User: The target is a bacterial HTH hxlR-type domain-containing protein: MNKSPGRWRRQPTPAAFVVLSDLLGRRWALRVIWELRGGALTFRALQAACGRISPSVLQARIHELSRLGIIERIPRLGYRLSASGEQLFLNLESLCDWAAGPEVAPKLKW

The starting design is a nanobody: EVQLLESGGGLVQPGGSLRLSCAASGFTISDDAMYWVRQAPGKGPEWVSTILSRSGKTYYADSVKGRFTISRDNSKNTLYLQMNSLRAEDTAVYYCAKLGFDEDGLLAFYRGQGTLVTVSS

This is the structural model for those sequences.
């Protein structure tokens, strides 16, 4: 008997959204994305731009972001945001602009 | 390392004007949204004004709209707040502020030490 579904059931959160939420809250992940906004950086230059990040943590973040297609390695130039990574960066900027705008900023605790 | 250093505060009579400055170092001021926040004696912090990083679009709290102007000079890496028609209720410590990253690479909110503005007869 095939009845029309008449109710909504909560589904497991798709892995892509879990990974996105987890990644954006991880130490140094947003910082690495931010520091690549101006173009490619070598590993050493990216490390310096991030400040006190250890090489092993930076390597882990690069691996994680690369697996998700957010950054890519360019031979001799180092790492840069991929096209997908650039879109992510612009979306993050838009969220910051919204939070800093007149509809939200007055309602936040400062 | 990010540093924000406010200056230009002082004692001024009602109806007067002041221009606050915020010298920024450790980042390029046009890359980030910048804010003015104030804290009156015995009160919590209050948002005053925003200037957006890319568009340069500005926003103001209703209590200061038409009297205060936020601006920046990218060649000097400095944020400004021009305050006109000052009132007693504008008395506060004024902070410039931005989002940045802490020692663990997580988002953090930074503000300077502040500059005191006292509006009194």
């Amino acid at each position: 008997m095939n009845k029309s579904p008449g109710r909504w059931r909560r589904q497991p959160t798709p892995a892509a959204f879990v990974v996105l939420s987890d990644l954006l809250g991880r130490r140094w992940a947003l910082r690495v994305i931010w520091e690549l906004r101006g173009g490619a950086l070598t590993f050493r230059a990216l490390q310096a731009a991030c400040g006190r990040i250890s090489p092993s943590v930076l390597q882990a973040r690069i691996h994680e972001l690369s697996r998700l297609g957010i950054i890519e390695r360019i031979p001799r130039l180092g790492y840069r945001l991929s096209a997908s990574g650039e879109q992510l960066f612009l979306n993050l900027e838009s969220l910051c602009d919204w939070a800093a705008g007149p509809e939200v900023a007055p309602k936040l605790k400062w | 390392e990010v540093q924000l250093l406010e200056s230009g505060g002082g004692l001024v009579q009602p109806g007067g004007s002041l221009r606050l400055s915020c010298a920024a170092s450790g980042f390029t001021i046009s890359d980030d949204a910048m804010y003015w926040v104030r804290q009156a004696p015995g009160k919590g912090p209050e948002w005053v004004s925003t200037i957006l990083s890319r568009s340069g679009k500005t926003y103001y709290a209703d209590s200061v709209k038409g009297r205060f102007t936020i601006s920046r000079d990218n060649s000097k890496n400095t944020l400004y707040l021009q305050m006109n028609s000052l009132r007693a209720e504008d008395t506060a410590v004024y902070y410039c502020a931005k989002l940045g990253f802490d020692e663990d690479g997580l988002l953090a909110f930074y503000r300077g030490q502040g500059t005191l503005v006292t509006v009194s007869s």

How does it sit on the target?

Model: All structures and binding effects here are computed, and would need experiments to confirm them. Numbering runs sequentially along each chain, without an antibody scheme.

The binder's CDR3 loop lies against target Arg27, Trp28, Leu30, Arg31 and Trp34. CDR2 follows the target from Glu93 to Pro102, and CDR1's Asp31 forms a salt bridge with target Arg37. The target's terminal Trp110 rests among binder Tyr35, Phe109 and framework residues Val37, Pro45 and Trp47.

User: What does F101L/L107Y do?

Model: In CDR3, Phe101 lies against target Leu30, Arg31 and Trp34, and binder Leu107 also meets that leucine. The mutant is predicted to bind worse, so the starting design remains the parent sequence. No reliable pose emerges. Losing an aromatic face or crowding target Leu30 could each be responsible.

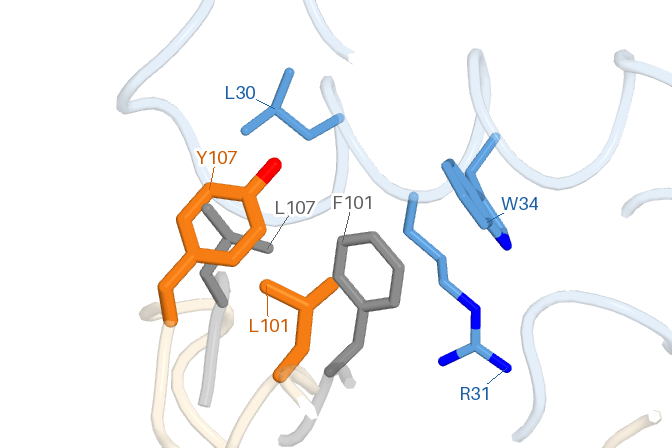
F101L/L107Y is laid onto the parent's pose near target Leu30, Arg31 and Trp34, with old side chains gray, new ones orange and target residues blue. Each close-up shows one of several predicted models, with close polar atoms joined by dashes; the discussion ignores those that don't recur across predictions.

User: And Y35D/G105Q/L107D/F109Y?

Model: Binder Tyr35 touches target Ala100 and, along with binder Phe109, target Trp110. Binder Gly105 shares a backbone hydrogen bond with target Trp28, and binder Leu107 meets target Leu30. Computed binding goes down, and the placement is uncertain. Two carboxylates on largely nonpolar surfaces may be costly, though no mutation is isolated.

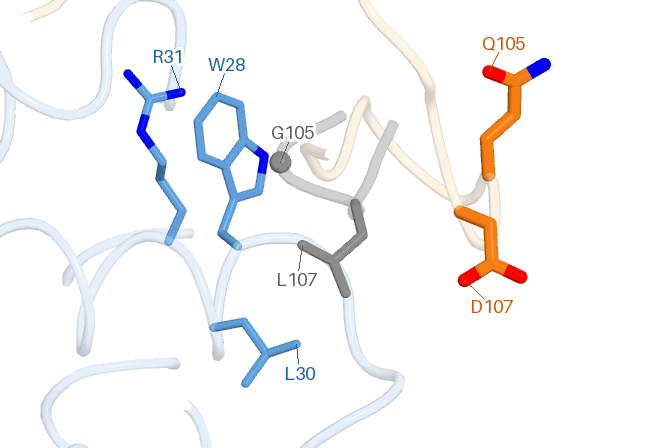
L107D and G105Q are overlaid on the parent's pose beside target Trp28, Leu30 and Arg31.

User: What about R54S/F101W?

Model: CDR2's Arg54 forms a salt bridge with target Glu93, while binder Phe101 covers target Leu30, Arg31 and Trp34. This pair is predicted to be advantageous and becomes the parent sequence. Ser54 only grazes the glutamate, and Trp101 keeps the same neighbours. The broader indole ring may cover that helical patch better, but either mutation could supply the gain.

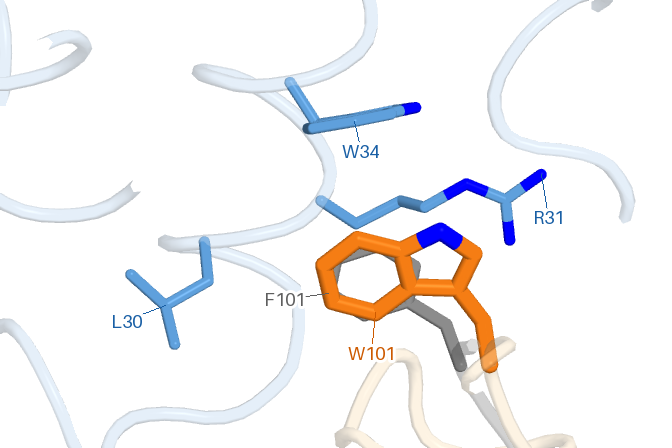
F101W is shown with target Leu30, Arg31 and Trp34.

User: How does L52H fare?

Model: Leu52 in CDR2 rests against target Asp97. Histidine is predicted to be damaging and gives no dependable pose. Despite the nearby acid, this spot seems to suit an aliphatic side chain better than a polar ring.

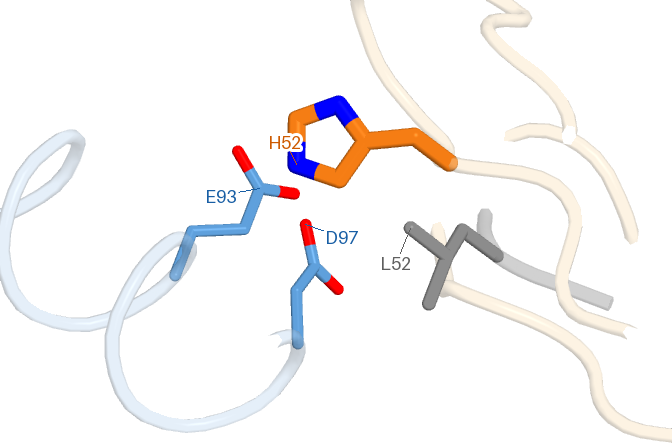
L52H is shown near target Glu93 and Asp97.

User: And E103S?

Model: Glu103 in CDR3 only brushes target Trp28. The mutation is predicted to be tolerated, with binding about unchanged, and is not carried forward. Serine makes the same marginal contact, suggesting that this side chain contributes little in the current parent.

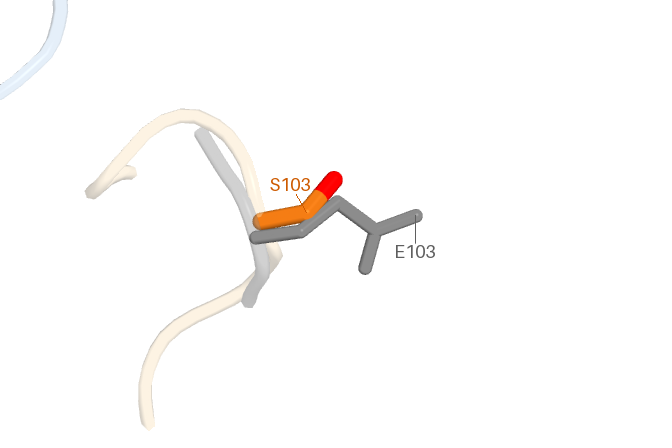
E103S is shown with no target residue close enough to draw.

User: What happens with W101D/D104I?

Model: Binder Trp101 covers target Leu30, Arg31 and Trp34. Binder Asp104 forms a salt bridge with target Arg27 and hydrogen-bonds through its backbone to target Trp28. The mutant is predicted to bind more weakly. Neither new residue holds a contact, and the binder shifts, pairing its Lys57 with target Asp97 and its Ala97 with target Trp110. These apparently cannot replace the lost aromatic packing and polar bonds.

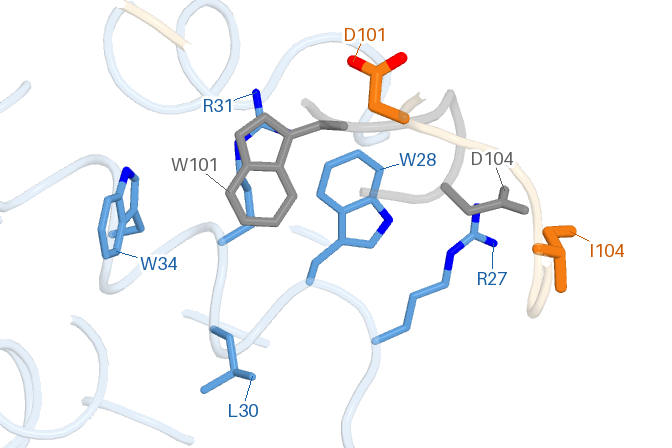
W101D/D104I is shown with target Arg27, Trp28, Leu30, Arg31 and Trp34.

User: What of D31W/T50F/S54Y/L106Q?

Model: Binder Asp31 here skims target Trp34 and Arg37, and binder Ser54 skims target Glu93. CDR2's Thr50 hydrogen-bonds to the backbone of target Ala100, while CDR3's Leu106 leans on target Arg27. Computed binding goes down sharply, with no trustworthy pose. Phenylalanine cannot make threonine's hydrogen bond, and three added rings may crowd the interface.

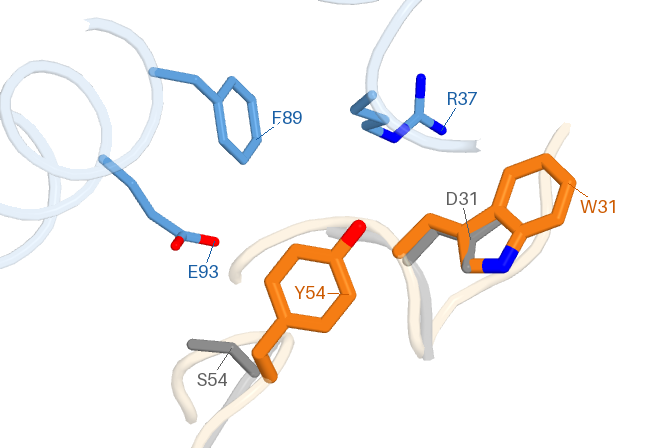
S54Y and D31W are laid onto the parent's pose near target Arg37, Phe89 and Glu93.

User: And T50V/G105V?

Model: Binder Thr50 makes that bond to target Ala100, and binder Gly105 now lightly touches target Trp28 and Arg31. The mutant is predicted to bind worse. Val50 scarcely reaches the alanine, and Val105 has no lasting contact.

The pose shifts, so binder Tyr35 bonds to the backbone of target Ala100 and meets target Ala105, while binder Leu52 reaches target Ala100. Binder Tyr59 loses target Gly101, and binder Trp101 loses target Leu30 and Trp34. Valine resembles threonine without the hydroxyl, which may matter, although replacing a flexible glycine could also disturb CDR3.

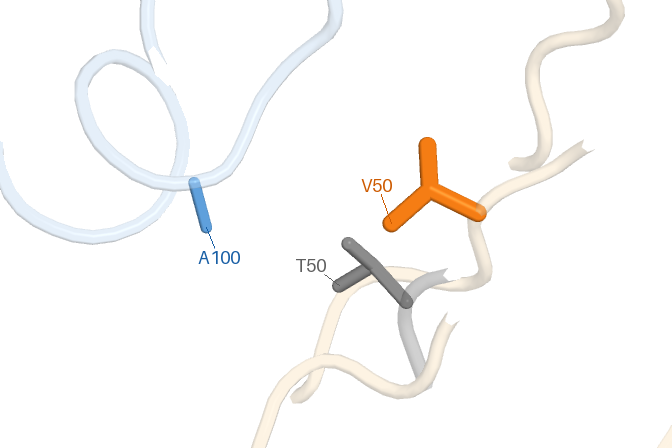
T50V is shown beside target Ala100.

User: What does G105N do?

Model: Binder Gly105 has no side chain and only grazes target Trp28 and Arg31. With asparagine, computed binding goes up, making this the parent sequence. Asn105 settles against target Trp28, binder Ala97 and Leu99 reach target Trp110, and the backbone of binder Asp102 bonds to target Arg31. In exchange, binder Asp104 gives up its packing and salt bridge with target Arg27 and a hydrogen bond to target Trp28. The benefit probably combines direct contact with a resettling of CDR3.

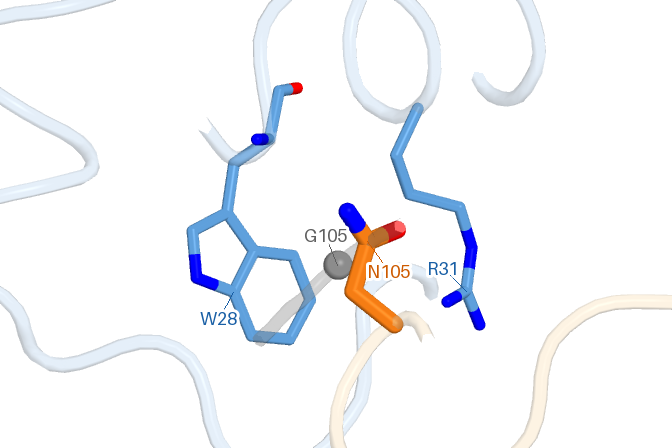
G105N is shown with target Trp28 and Arg31.

User: How about A33Q/S54A/L99V/E103G?

Model: In this parent, binder Ala33 brushes target Ala100, Ser54 hydrogen-bonds to target Glu93, and Leu99 meets target Trp110. Binder Glu103 now lies against target Arg52, their backbones hydrogen-bonded. The combination is predicted to be very damaging.

Gln33 contacts the alanine and bonds to target Asp97, and Val99 still touches the tryptophan. However, Ala54 loses its hydrogen bond, and Gly103 keeps only the backbone link. Those losses, perhaps with a floppier CDR3, may outweigh the additions.

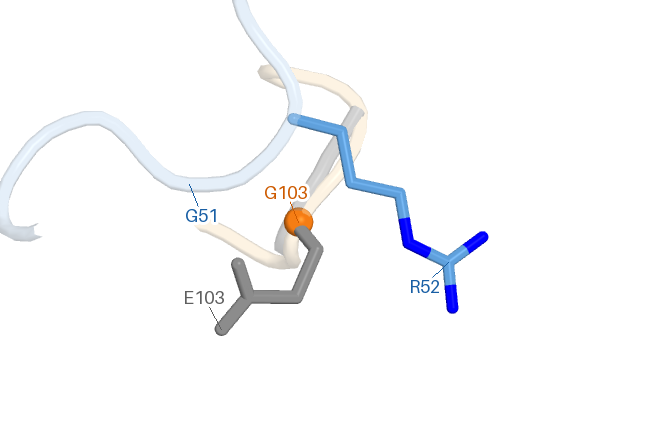
E103G is shown with target Gly51 and Arg52.

User: And I29F/L52V/E103D/F109Y?

Model: Binder Ile29 has no stable target contact, while Leu52 meets target Asp97, Glu103 target Arg52, and Phe109 target Trp110. This mutant is predicted to bind more tightly and becomes the parent sequence.

Phe29 likewise holds no contact, and Val52 and Asp103 keep their predecessors' partners. Tyr109 spreads across target Leu108, Lys109 and Trp110, hydrogen-bonding to the lysine's backbone. Binder Asp31 regains its salt bridge with target Arg37, and binder Tyr59 reaches target Ala100. The new hydroxyl is a plausible contributor, but the four mutations cannot be separated.

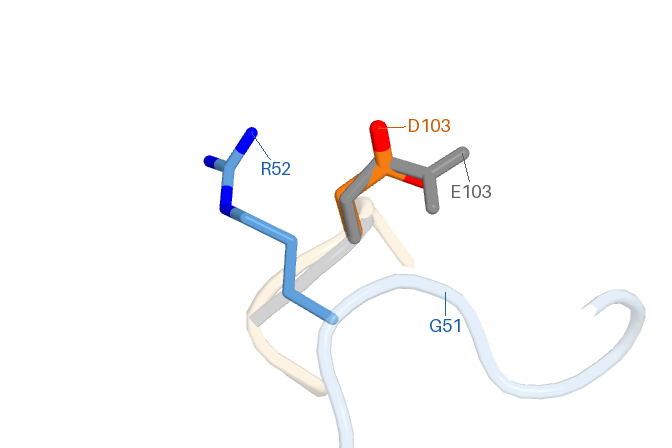
E103D is shown with target Gly51 and Arg52.

User: What does N105H do?

Model: Binder Asn105 rests on target Trp28. Histidine there is predicted to bind far worse. It touches both target Trp28 and Arg31, but binder Asp102 loses its bond to that arginine, and binder Tyr35 leaves target Ala100. The larger ring may make its own contact at the expense of more useful ones.

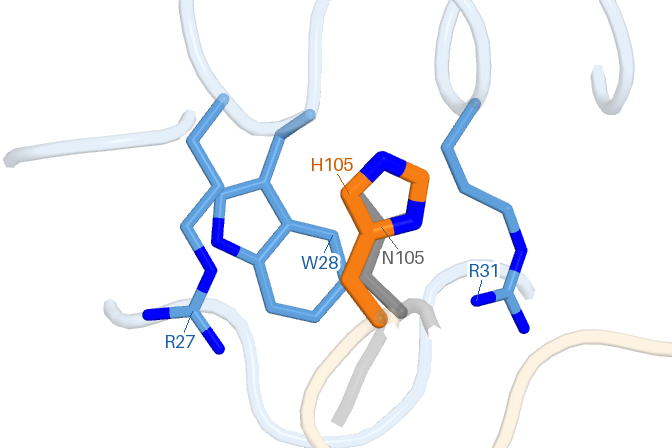
N105H is shown with target Arg27, Trp28 and Arg31.

User: And T50R/S55K?

Model: Binder Thr50 sits against target Ala100 and bonds to its backbone, while binder Ser55 skims target Asp97. Computed binding goes down steeply, leaving no reliable pose. Although the target has acidic residues nearby, arginine is probably too long for the space threonine occupies. The lysine's share is unknown.

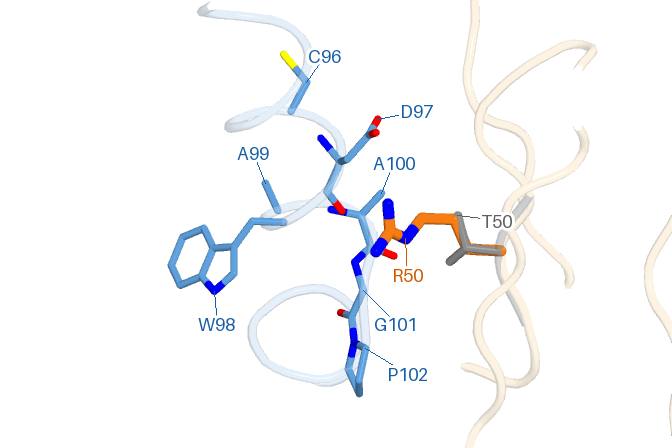
T50R is overlaid on the parent's pose along target Cys96 to Pro102.

User: What about D102Q/Y109W?

Model: The backbone of binder Asp102 bonds to target Arg31, and binder Tyr109 spans target Leu108 to Trp110. The mutant is predicted to bind much more weakly. Gln102 has no persistent contact, and Trp109 keeps the hydrogen bond to target Lys109 but no longer packs against it.

Binder Ala97 and Leu99 lose target Trp110. Binder Asp103 trades its backbone bond with target Arg52 for contacts with target Trp28 and Arg31, and binder Trp101 regains target Leu30. Either larger side chain might be rearranging CDR3 unfavorably.

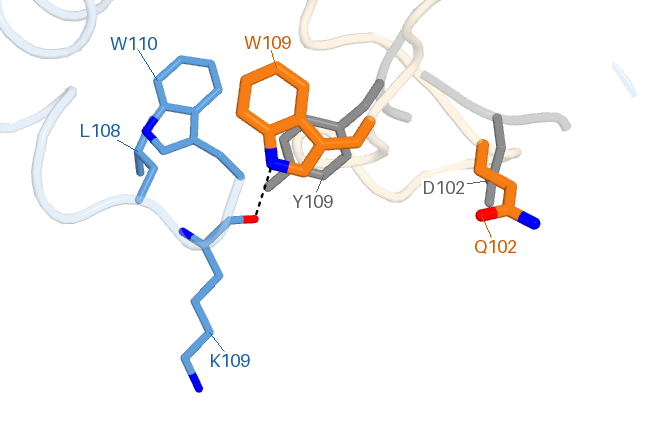
Y109W and D102Q are shown with target Leu108, Lys109 and Trp110.

User: How does D103Q/N105A fare?

Model: Binder Asp103 engages target Arg52, and binder Asn105 touches target Trp28. The pair is predicted to be damaging. Both replacements keep those contacts, while binder Tyr35 loses target Ala100. The contacts explain little here, though removing a negative charge beside an arginine may count.

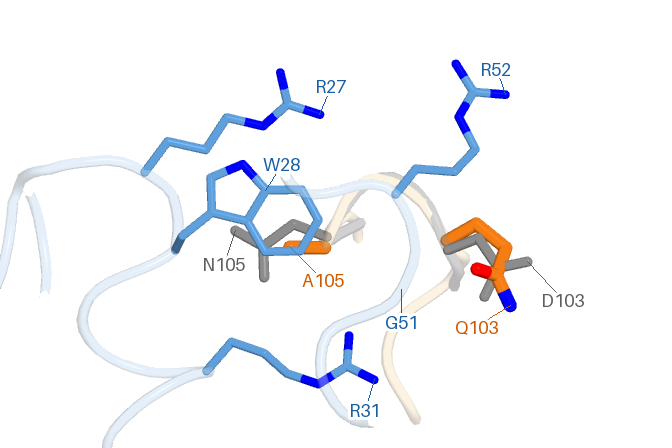
D103Q/N105A is shown with target Arg27, Trp28, Arg31, Gly51 and Arg52.

User: And T50F/L107Y?

Model: Binder Thr50 touches and hydrogen-bonds to target Ala100, while binder Leu107 now just brushes target Leu108. Predicted binding is far worse, and the pose is unresolved. Both mutations appeared in earlier unfavorable combinations, so neither is isolated, but a bulky ring replacing the small bonded threonine is a likely problem.

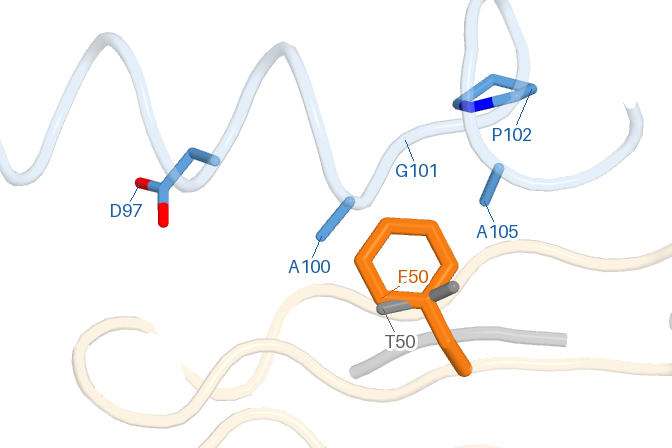
T50F is laid onto the parent's pose near target Asp97, Ala100, Gly101, Pro102 and Ala105.

User: What happens with D31G/D103P/N105S/Y109F?

Model: Binder Asp31 contacts target Trp34 and Arg37, Asp103 holds target Arg52, Asn105 meets target Trp28, and Tyr109 bonds to target Lys109. Computed binding goes down a great deal. Gly31 loses the salt bridge, Pro103 moves to target Trp28, Ser105 makes no steady contact, and Phe109 keeps the packing without the hydrogen bond.

Binder Ser54 gains a bond to target Glu93, but binder Tyr59 leaves target Ala100, and binder Asp102 and Asp104 lose backbone bonds to target Arg31 and Arg27. The accumulated polar losses probably explain the drop.

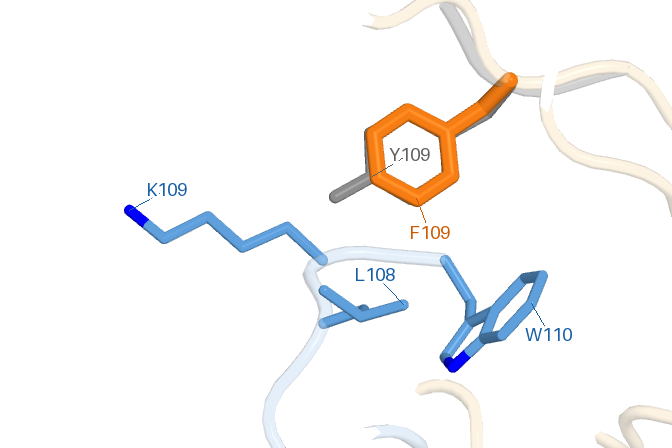
Y109F is shown near target Leu108, Lys109 and Trp110, with the parent laid onto the mutant's pose.

User: Which design comes out best overall?

Model: The best carries I29F/L52V/R54S/F101W/E103D/G105N/F109Y: EVQLLESGGGLVQPGGSLRLSCAASGFTFSDDAMYWVRQAPGKGPEWVSTIVSSSGKTYYADSVKGRFTISRDNSKNTLYLQMNSLRAEDTAVYYCAKLGWDDDNLLAYYRGQGTLVTVSS

It is predicted to bind far better than the starting design, with moderate confidence in the modelled interface.

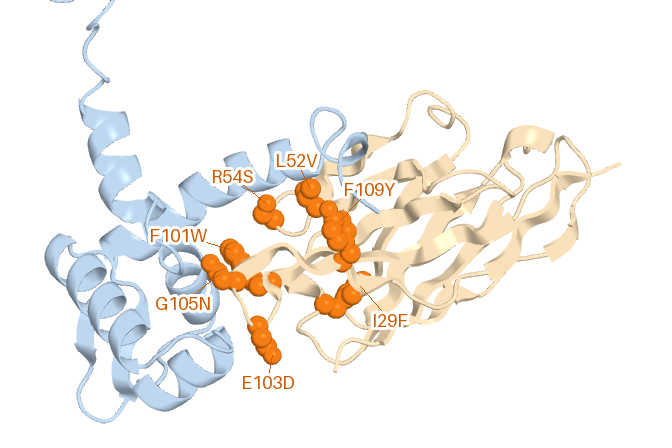
The final complex shows the target in pale blue, the binder in pale orange and side chains differing from the start as orange spheres.

User: What does this target want from a binder?

Model: The predictions favor a largely nonpolar cradle for target Trp110, built from binder Tyr35, Val37, Pro45, Trp47, Ala97 and Leu99, with Tyr109 adding a ring and a hydrogen bond. In CDR2, they favor small, hydroxyl-bearing Thr50 against target Ala100 and an aliphatic residue at position 52, with Tyr59 covering target Ala100 to Pro102.

In CDR3, they favor a large aromatic at 101 against target Arg31 and Trp34, and asparagine at 105 beside target Trp28. Acidic binder residues complement the target's arginines, with Asp31 facing target Arg37, and Asp103 and Asp104 facing target Arg52.

Single mutants support Asn105 and argue against histidine at binder positions 52 and 105. Less directly, the combined mutants argue against bulk at binder position 50, acids on the nonpolar contacts, and mutations that disturb CDR3's backbone hydrogen bonds without replacing them.